The target is a PemK family protein from Halococcus, possibly a single domain of it: MTYQRGDVIWAVDPYRSGSNSRPWVLISNDSLPYADSEYIAMILTTKSHPGNRRLTASDWEYGGSPRTSYISPWTVGTIKHDQTRTVQGRLGVGVVEEVVGELESYIEAEESA

The starting binder is a nanobody of 118 residues: QVQLVESGGGLVQAGGSLRLSCAASRSIDNFVILGWYRQAPGKQRELVADIFDNGVARYADSVKGRFTIARDNAKNTAYLQMNSLKPEDTAVYYCNAYDEDLGDGELWGQGTQVTVSS

This is the structural model for those sequences.
Amino acid sequence: MTYQRGDVIWAVDPYRSGSNSRPWVLISNDSLPYADSEYIAMILTTKSHPGNRRLTASDWEYGGSPRTSYISPWTVGTIKHDQTRTVQGRLGVGVVEEVVGELESYIEAEESA
Amino acid sequence: QVQLVESGGGLVQAGGSLRLSCAASRSIDNFVILGWYRQAPGKQRELVADIFDNGVARYADSVKGRFTIARDNAKNTAYLQMNSLKPEDTAVYYCNAYDEDLGDGELWGQGTQVTVSS
């Protein structure tokens, strides 16, 4: 009854007024304390920025995008299930692991020089 | 600023057909999903059918085999062909789209009434 890691879902942004939604890729696993009702997710965007991971057709298990889309690995949020609208598709394990690794690289403690 | 305008609703006898249209005020090339929801009095809004940019369609179980969705990107329009209509199909039908452009993601029309008389 919940979405899976790698699903690309449209969900309302809880910090914006109105009912607009945007696409998010789910990156959390079932160990999340509220995994039956919440997800950790990264945004999808059509904007190319340094560090965004460009998506290609082979990255999708099913679904896709009419425009070139990117995952922003540092643009992370918690999505509640009741804020979701629809599923756009699912990304493969490889790209999900890649963007999770990218997020980890931004938040790991820096080495002492 | 993007508008979706439904047309083609009305009154029809059971067993009849209607074709709904949803015209967008701009190109629909970037609409990842275009579709139709309906809401009957006292009920929650439910998905009827939608169609992805690659042409794959999804249908509610209650309409499979009777309804067909199509999109025509050249005309910026989606269509819902509704055949073998039943009184249970009576509802307001809303066009809906998910646009990848930042800031205008989820779009809704104002709705068109479909009434199926027995």

Residues are numbered sequentially along each chain, not by an antibody scheme. All structures and outcomes here are model predictions; none comes from an experiment.

The nanobody starts against target strand residues W10, S21 and R85 to Q88, and nearby loop residues including T46 and S65 to R67. All three of its binding loops, CDR1 to CDR3, take part. Each mutant is made from the best design so far, called the parent.

## Mutant 1: N30T and E100D

If N30T and E100D go ahead, the parent is predicted to remain by far the better binder. In CDR1, N30 rests against target R67, while E100 in CDR3 hydrogen-bonds to target S65, S69 and the R67 backbone. The mutant cannot be placed reliably. The shorter aspartate may fall short of those partners, though either edit could be responsible.

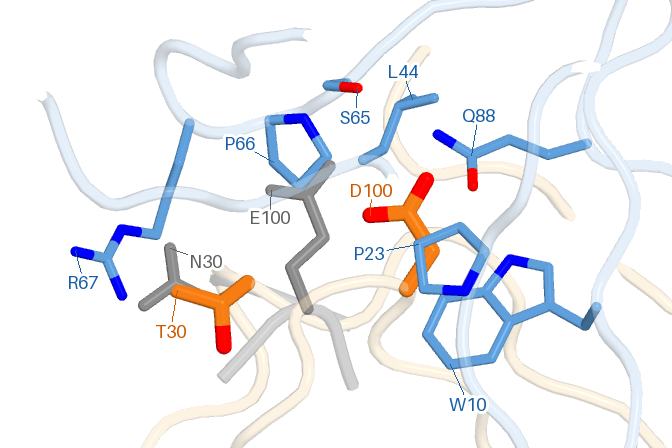
E100D and N30T overlaid on the parent's pose near target W10, P66 and R67, with old side chains gray, new ones orange and target residues blue. Dashes in these pictures mark polar contacts in a single prediction; only those that persist from model to model count as bonds in the text.

## Mutant 2: D50N and E106N

The affinity of the D50N, E106N mutant is estimated to be far below the parent's. D50 in CDR2 only grazes target T86, but E106 in CDR3 forms a salt bridge with target R85 and a hydrogen bond to S21. Neutral asparagine cannot keep that bridge, which may be why no dependable pose emerges.

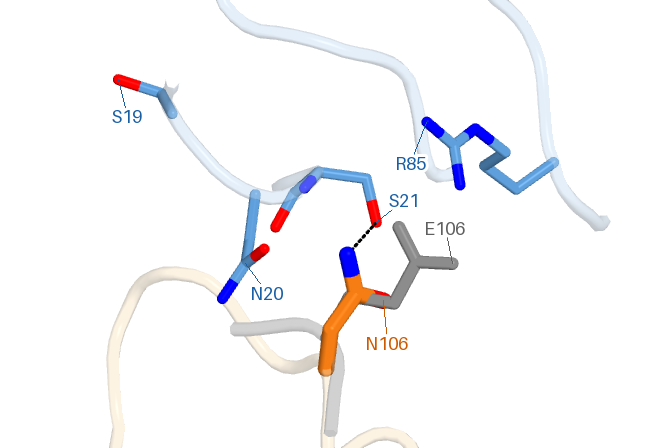
E106N beside target S19, N20, S21 and R85.

## Mutant 3: N54D and Y98F

Judged against the parent, N54D with Y98F improves predicted binding. Position 54 in CDR2 has no lasting target contact before or after. In CDR3, F98 lies against target W10, R85 and T86 as tyrosine did, so the hydroxyl seems dispensable. Binder V32 loses touch with target W10. The contacts do not explain the gain. Both edits carry forward.

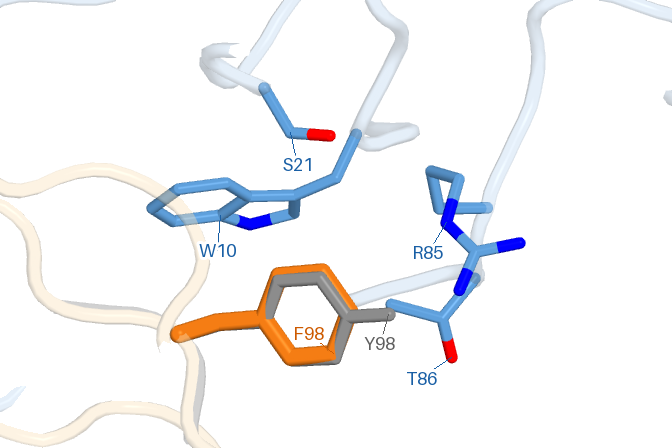
Y98F beside target W10, S21, R85 and T86.

## Mutant 4: D101Q and E106Y

With D101Q and E106Y, the parent is expected to stay much the stronger binder. These CDR3 acids form salt bridges, D101 with target R67 and E106 with target R85. Removing both charges plausibly explains why the mutant finds no convincing placement.

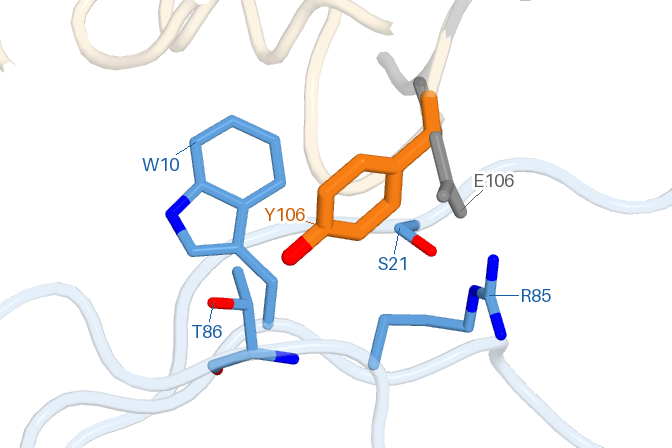
E106Y overlaid on the parent's pose near target S21 and R85.

## Mutant 5: D50S and E100Q

Estimated affinity falls far below the parent's with D50S and E100Q, and the pose becomes uncertain. Glutamine keeps the length of E100 but changes its hydrogen bonding, perhaps unsettling the links to target S65, R67 and S69. D50 hardly reaches target T86, yet it could matter to the nanobody's own structure.

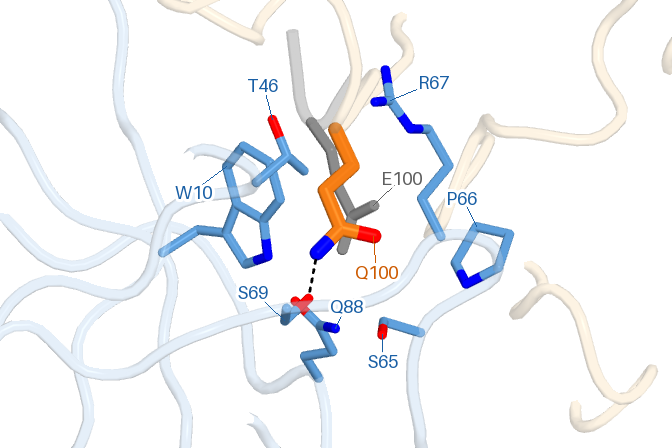
E100Q beside target S65, P66, R67 and S69.

## Mutant 6: F98N and E106S

Relative to the parent, F98N with E106S sharply diminishes predicted binding. One edit removes the aromatic ring against target W10, and the other removes the acid paired with target R85. Small polar side chains probably replace neither, and no trustworthy pose is found.

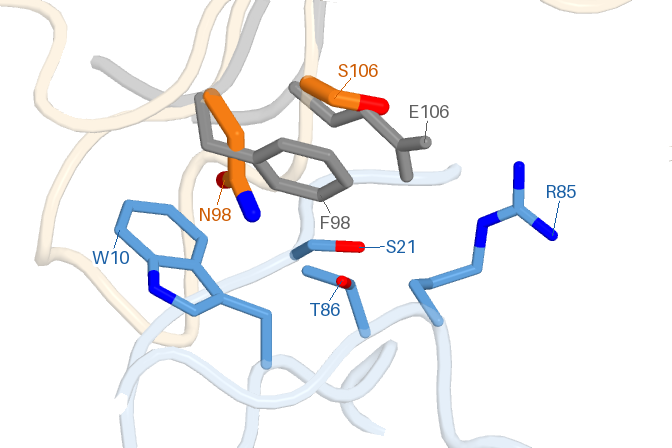
F98N and E106S overlaid on the parent's pose near target W10, S21, R85 and T86.

## Mutant 7: F31Y

If F31Y goes ahead, the parent is predicted to bind far better. F31 in CDR1 only brushes target P66, yet one added hydroxyl leaves the pose unresolved. Target contacts do not explain this; the ring may support the loop's own shape.

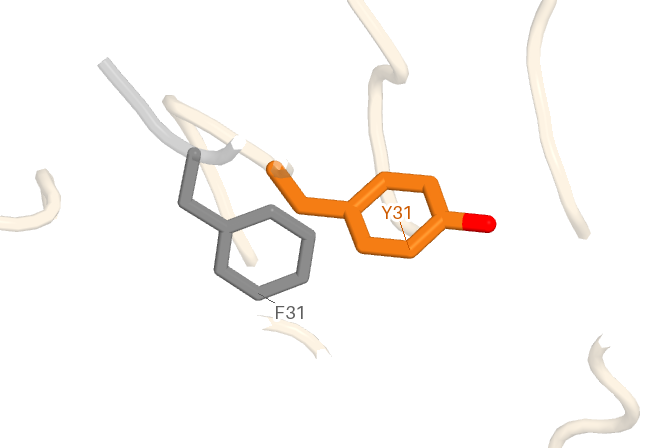
F31Y, with no target residue close enough to draw.

## Mutant 8: D29Y

The D29Y mutant's affinity is estimated to be lower than the parent's. D29 in CDR1 is marginally in touch with target P66, whereas tyrosine hydrogen-bonds to that residue's backbone. A new bond does not guarantee a gain, and the contacts leave this loss unexplained.

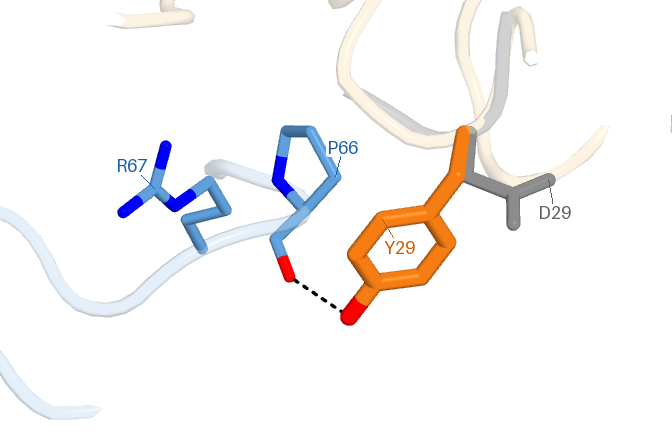
D29Y beside target P66 and R67.

## Mutant 9: E100W and D104E

Against the parent, E100W with D104E confers improved predicted binding. W100 gives up glutamate's hydrogen bonds to target S65 and R67 but keeps one to S69, and its broad ring reaches target W10, P23, L44 and Q88. Binder V32 regains target W10, and binder I33 meets target Q88. E104 in CDR3 goes from no steady contact to skimming target N20. Burying more nonpolar surface at 100 is the likelier cause, though it is not tested alone. Both edits carry forward.

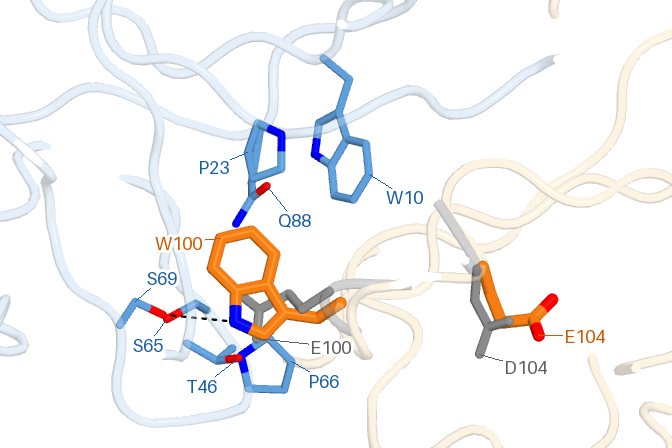
E100W and D104E, with target W10, P23, T46, P66 and Q88.

## Mutant 10: F52S and E106K

With F52S and E106K, the parent is expected to remain far ahead as a binder. Serine removes the CDR2 ring that rests on target Q88, and lysine puts a positive charge where E106 paired with target R85. Lost packing or repulsion could each explain the lack of a reliable pose.

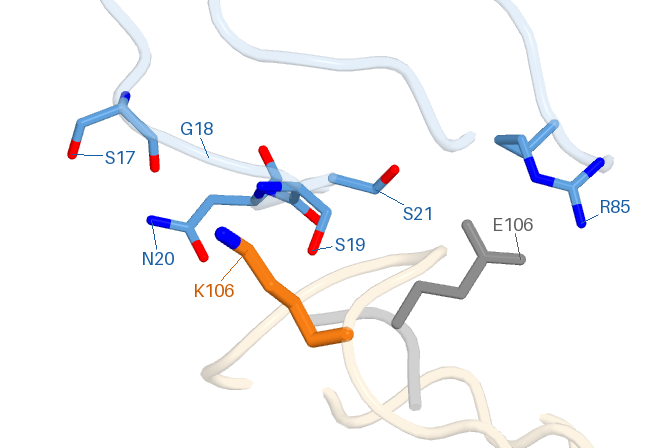
E106K overlaid on the parent's pose near target S21 and R85.

## Mutant 11: I33L and F98Y

The I33L, F98Y mutant's estimated affinity is much lower than the parent's. In CDR1, I33 sits against target Q88, while leucine only grazes T86 to Q88. Y98 keeps the same neighbors, target W10, R85 and T86. Looser packing at 33 may contribute, and a cost for the hydroxyl would agree with mutant 3, but the two cannot be separated.

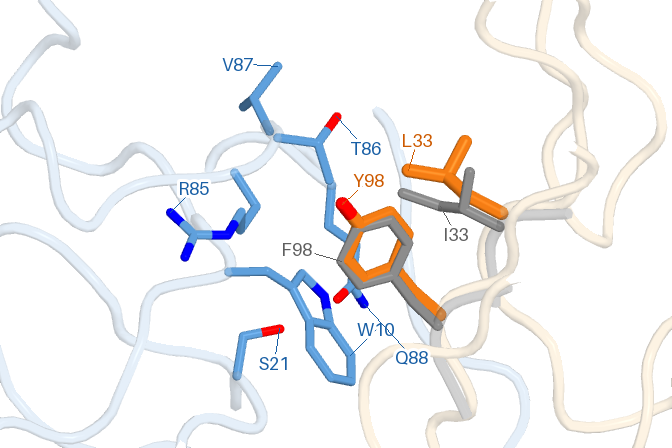
F98Y and I33L beside target W10 and R85 to Q88.

## Mutant 12: D53I

Compared with the parent, D53I strengthens predicted binding. D53 in CDR2 touches target P66, and isoleucine also covers G63 and G64. A nonpolar side chain plausibly suits this glycine and proline surface better than a charge does. The pose shifts: binder F52 gains target Y62 and G63, binder N30 moves from target R67 to P66, and binder V32 leaves target W10 and P66. The edit carries forward.

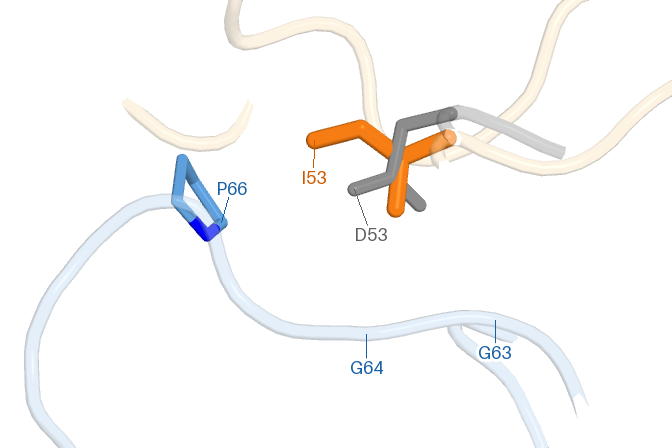
D53I beside target G63, G64 and P66, with the old binder overlaid on the new pose.

## Mutant 13: I33R and G103S

If I33R and G103S go ahead, the parent is predicted to be outperformed. I33 now only skims target T86 and V87, whereas the longer arginine hydrogen-bonds to T86 and lies along V87. Binder R58 gains a hydrogen bond to target Y62. In CDR3, S103 loses glycine's backbone hydrogen bonds to target S21 and keeps only faint contact there. This suggests that R33 drives the gain, without proving it. Both edits carry forward.

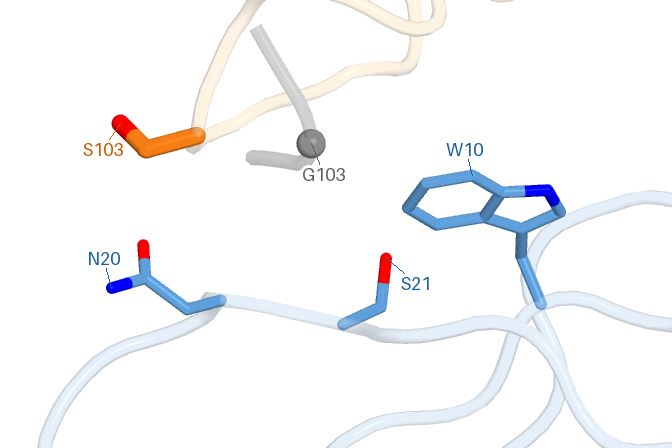
G103S beside target W10, N20 and S21.

## Mutant 14: R33E and V56L

Affinity is estimated to drop far below the parent's with R33E and V56L. Glutamate shortens the side chain that reaches target T86 and V87 and reverses its charge. Leucine adds bulk where V56 in CDR2 meets target Y62. Either could account for the uncertain pose.

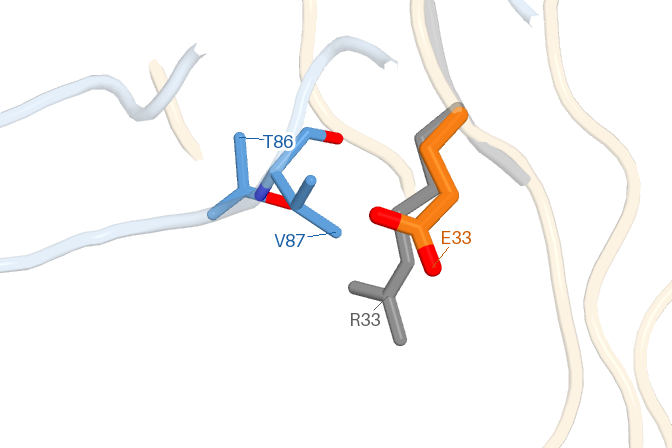
R33E overlaid on the parent's pose near target T86 and V87.

## Mutant 15: F52R

Judged against the parent, F52R greatly diminishes predicted binding. F52 spans target Y62, G63 and V87 to G89, and arginine retains only Y62. Binder I53 also loses target G63 and G64, and small gains and rearrangements at binder V32 and R33 do not compensate. A flat nonpolar ring apparently bridges loop and strand better than a flexible, charged chain.

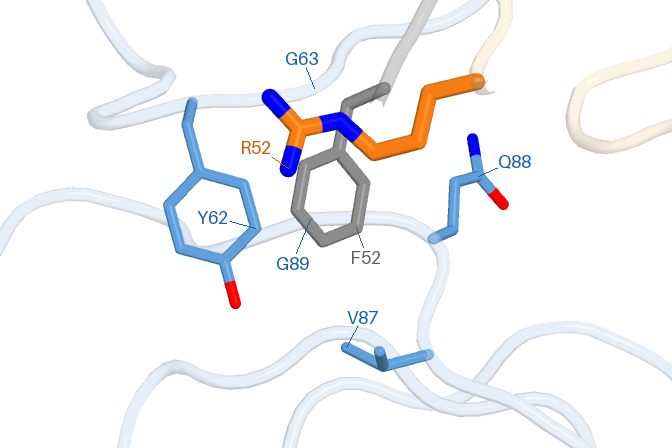
F52R beside target Y62, G63 and V87 to G89.

## Mutant 16: N30L and D54E

With N30L and D54E, the parent is expected to remain much the better binder. L30 touches target P66 as asparagine did. D54 by now lies against target Y62 and G63 and hydrogen-bonds to the G63 backbone, and E54 does the same. The contacts offer no explanation for the loss.

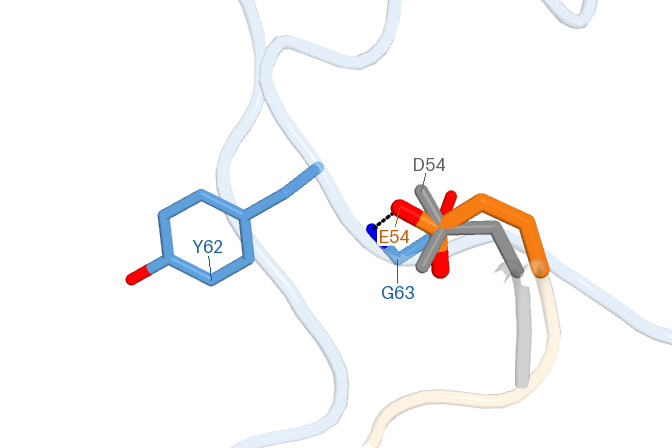
D54E beside target Y62 and G63.

## Mutant 17: R33L and W100D

The R33L, W100D mutant's affinity is estimated to be lower than the parent's. L33 touches target T86 but loses the hydrogen bond and the V87 contact. D100 forms a salt bridge with target R67 but gives up W10 and T46. Binder V32 and L102 pick up target W10, while binder R58 loses its bond to target Y62. The new contacts seemingly fail to repay what the larger side chains provided.

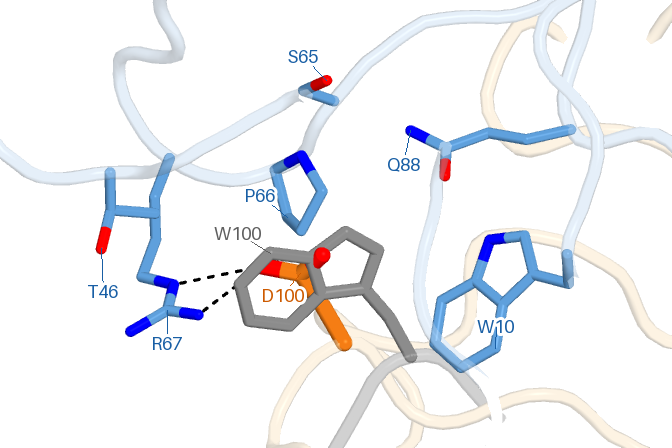
W100D beside target W10, T46, P66 and R67.

## What the target wants

The best design overall is mutant 13, carrying I33R, D53I, N54D, Y98F, E100W, G103S and D104E. It has a confidently modelled interface and is predicted to bind far better than the start: QVQLVESGGGLVQAGGSLRLSCAASRSIDNFVRLGWYRQAPGKQRELVADIFIDGVARYADSVKGRFTIARDNAKNTAYLQMNSLKPEDTAVYYCNAFDWDLSEGELWGQGTQVTVSS

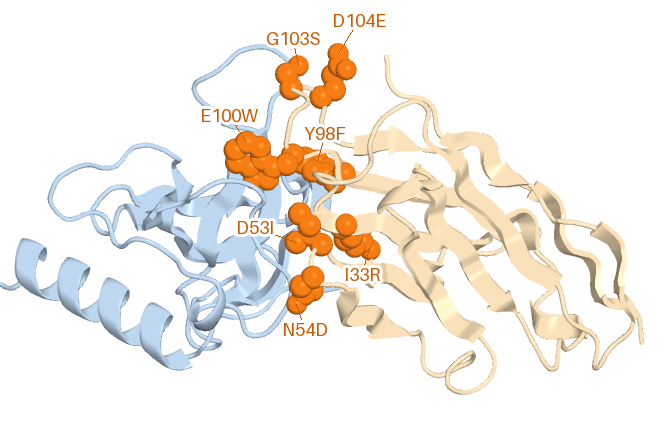
The final complex, with the target pale blue, the binder pale orange and side chains that differ from the start as orange spheres.

The predictions favor aromatic rings at three binder positions: F52 between target Y62 and V87 to G89, F98 against target W10 and T86, and W100 among target W10, T46, P66 and R67. They also favor nonpolar I53 over target G63, G64 and P66, and a long hydrogen-bond donor, R33, at target T86. Binder D54, V56 and R58 complete the contact around target Y62 and G63.

The clearest edits to avoid, each tested alone, are F52R, F31Y and D29Y. Paired edits also argue against small polar residues at binder positions 52, 98 and 100, and against leucine or glutamate at 33. Every mutant that replaces binder N30, D50 or E106 fares far worse, always alongside another edit, so the predictions favor keeping them, even though D50 and E106 are not among the final interface's main contacts.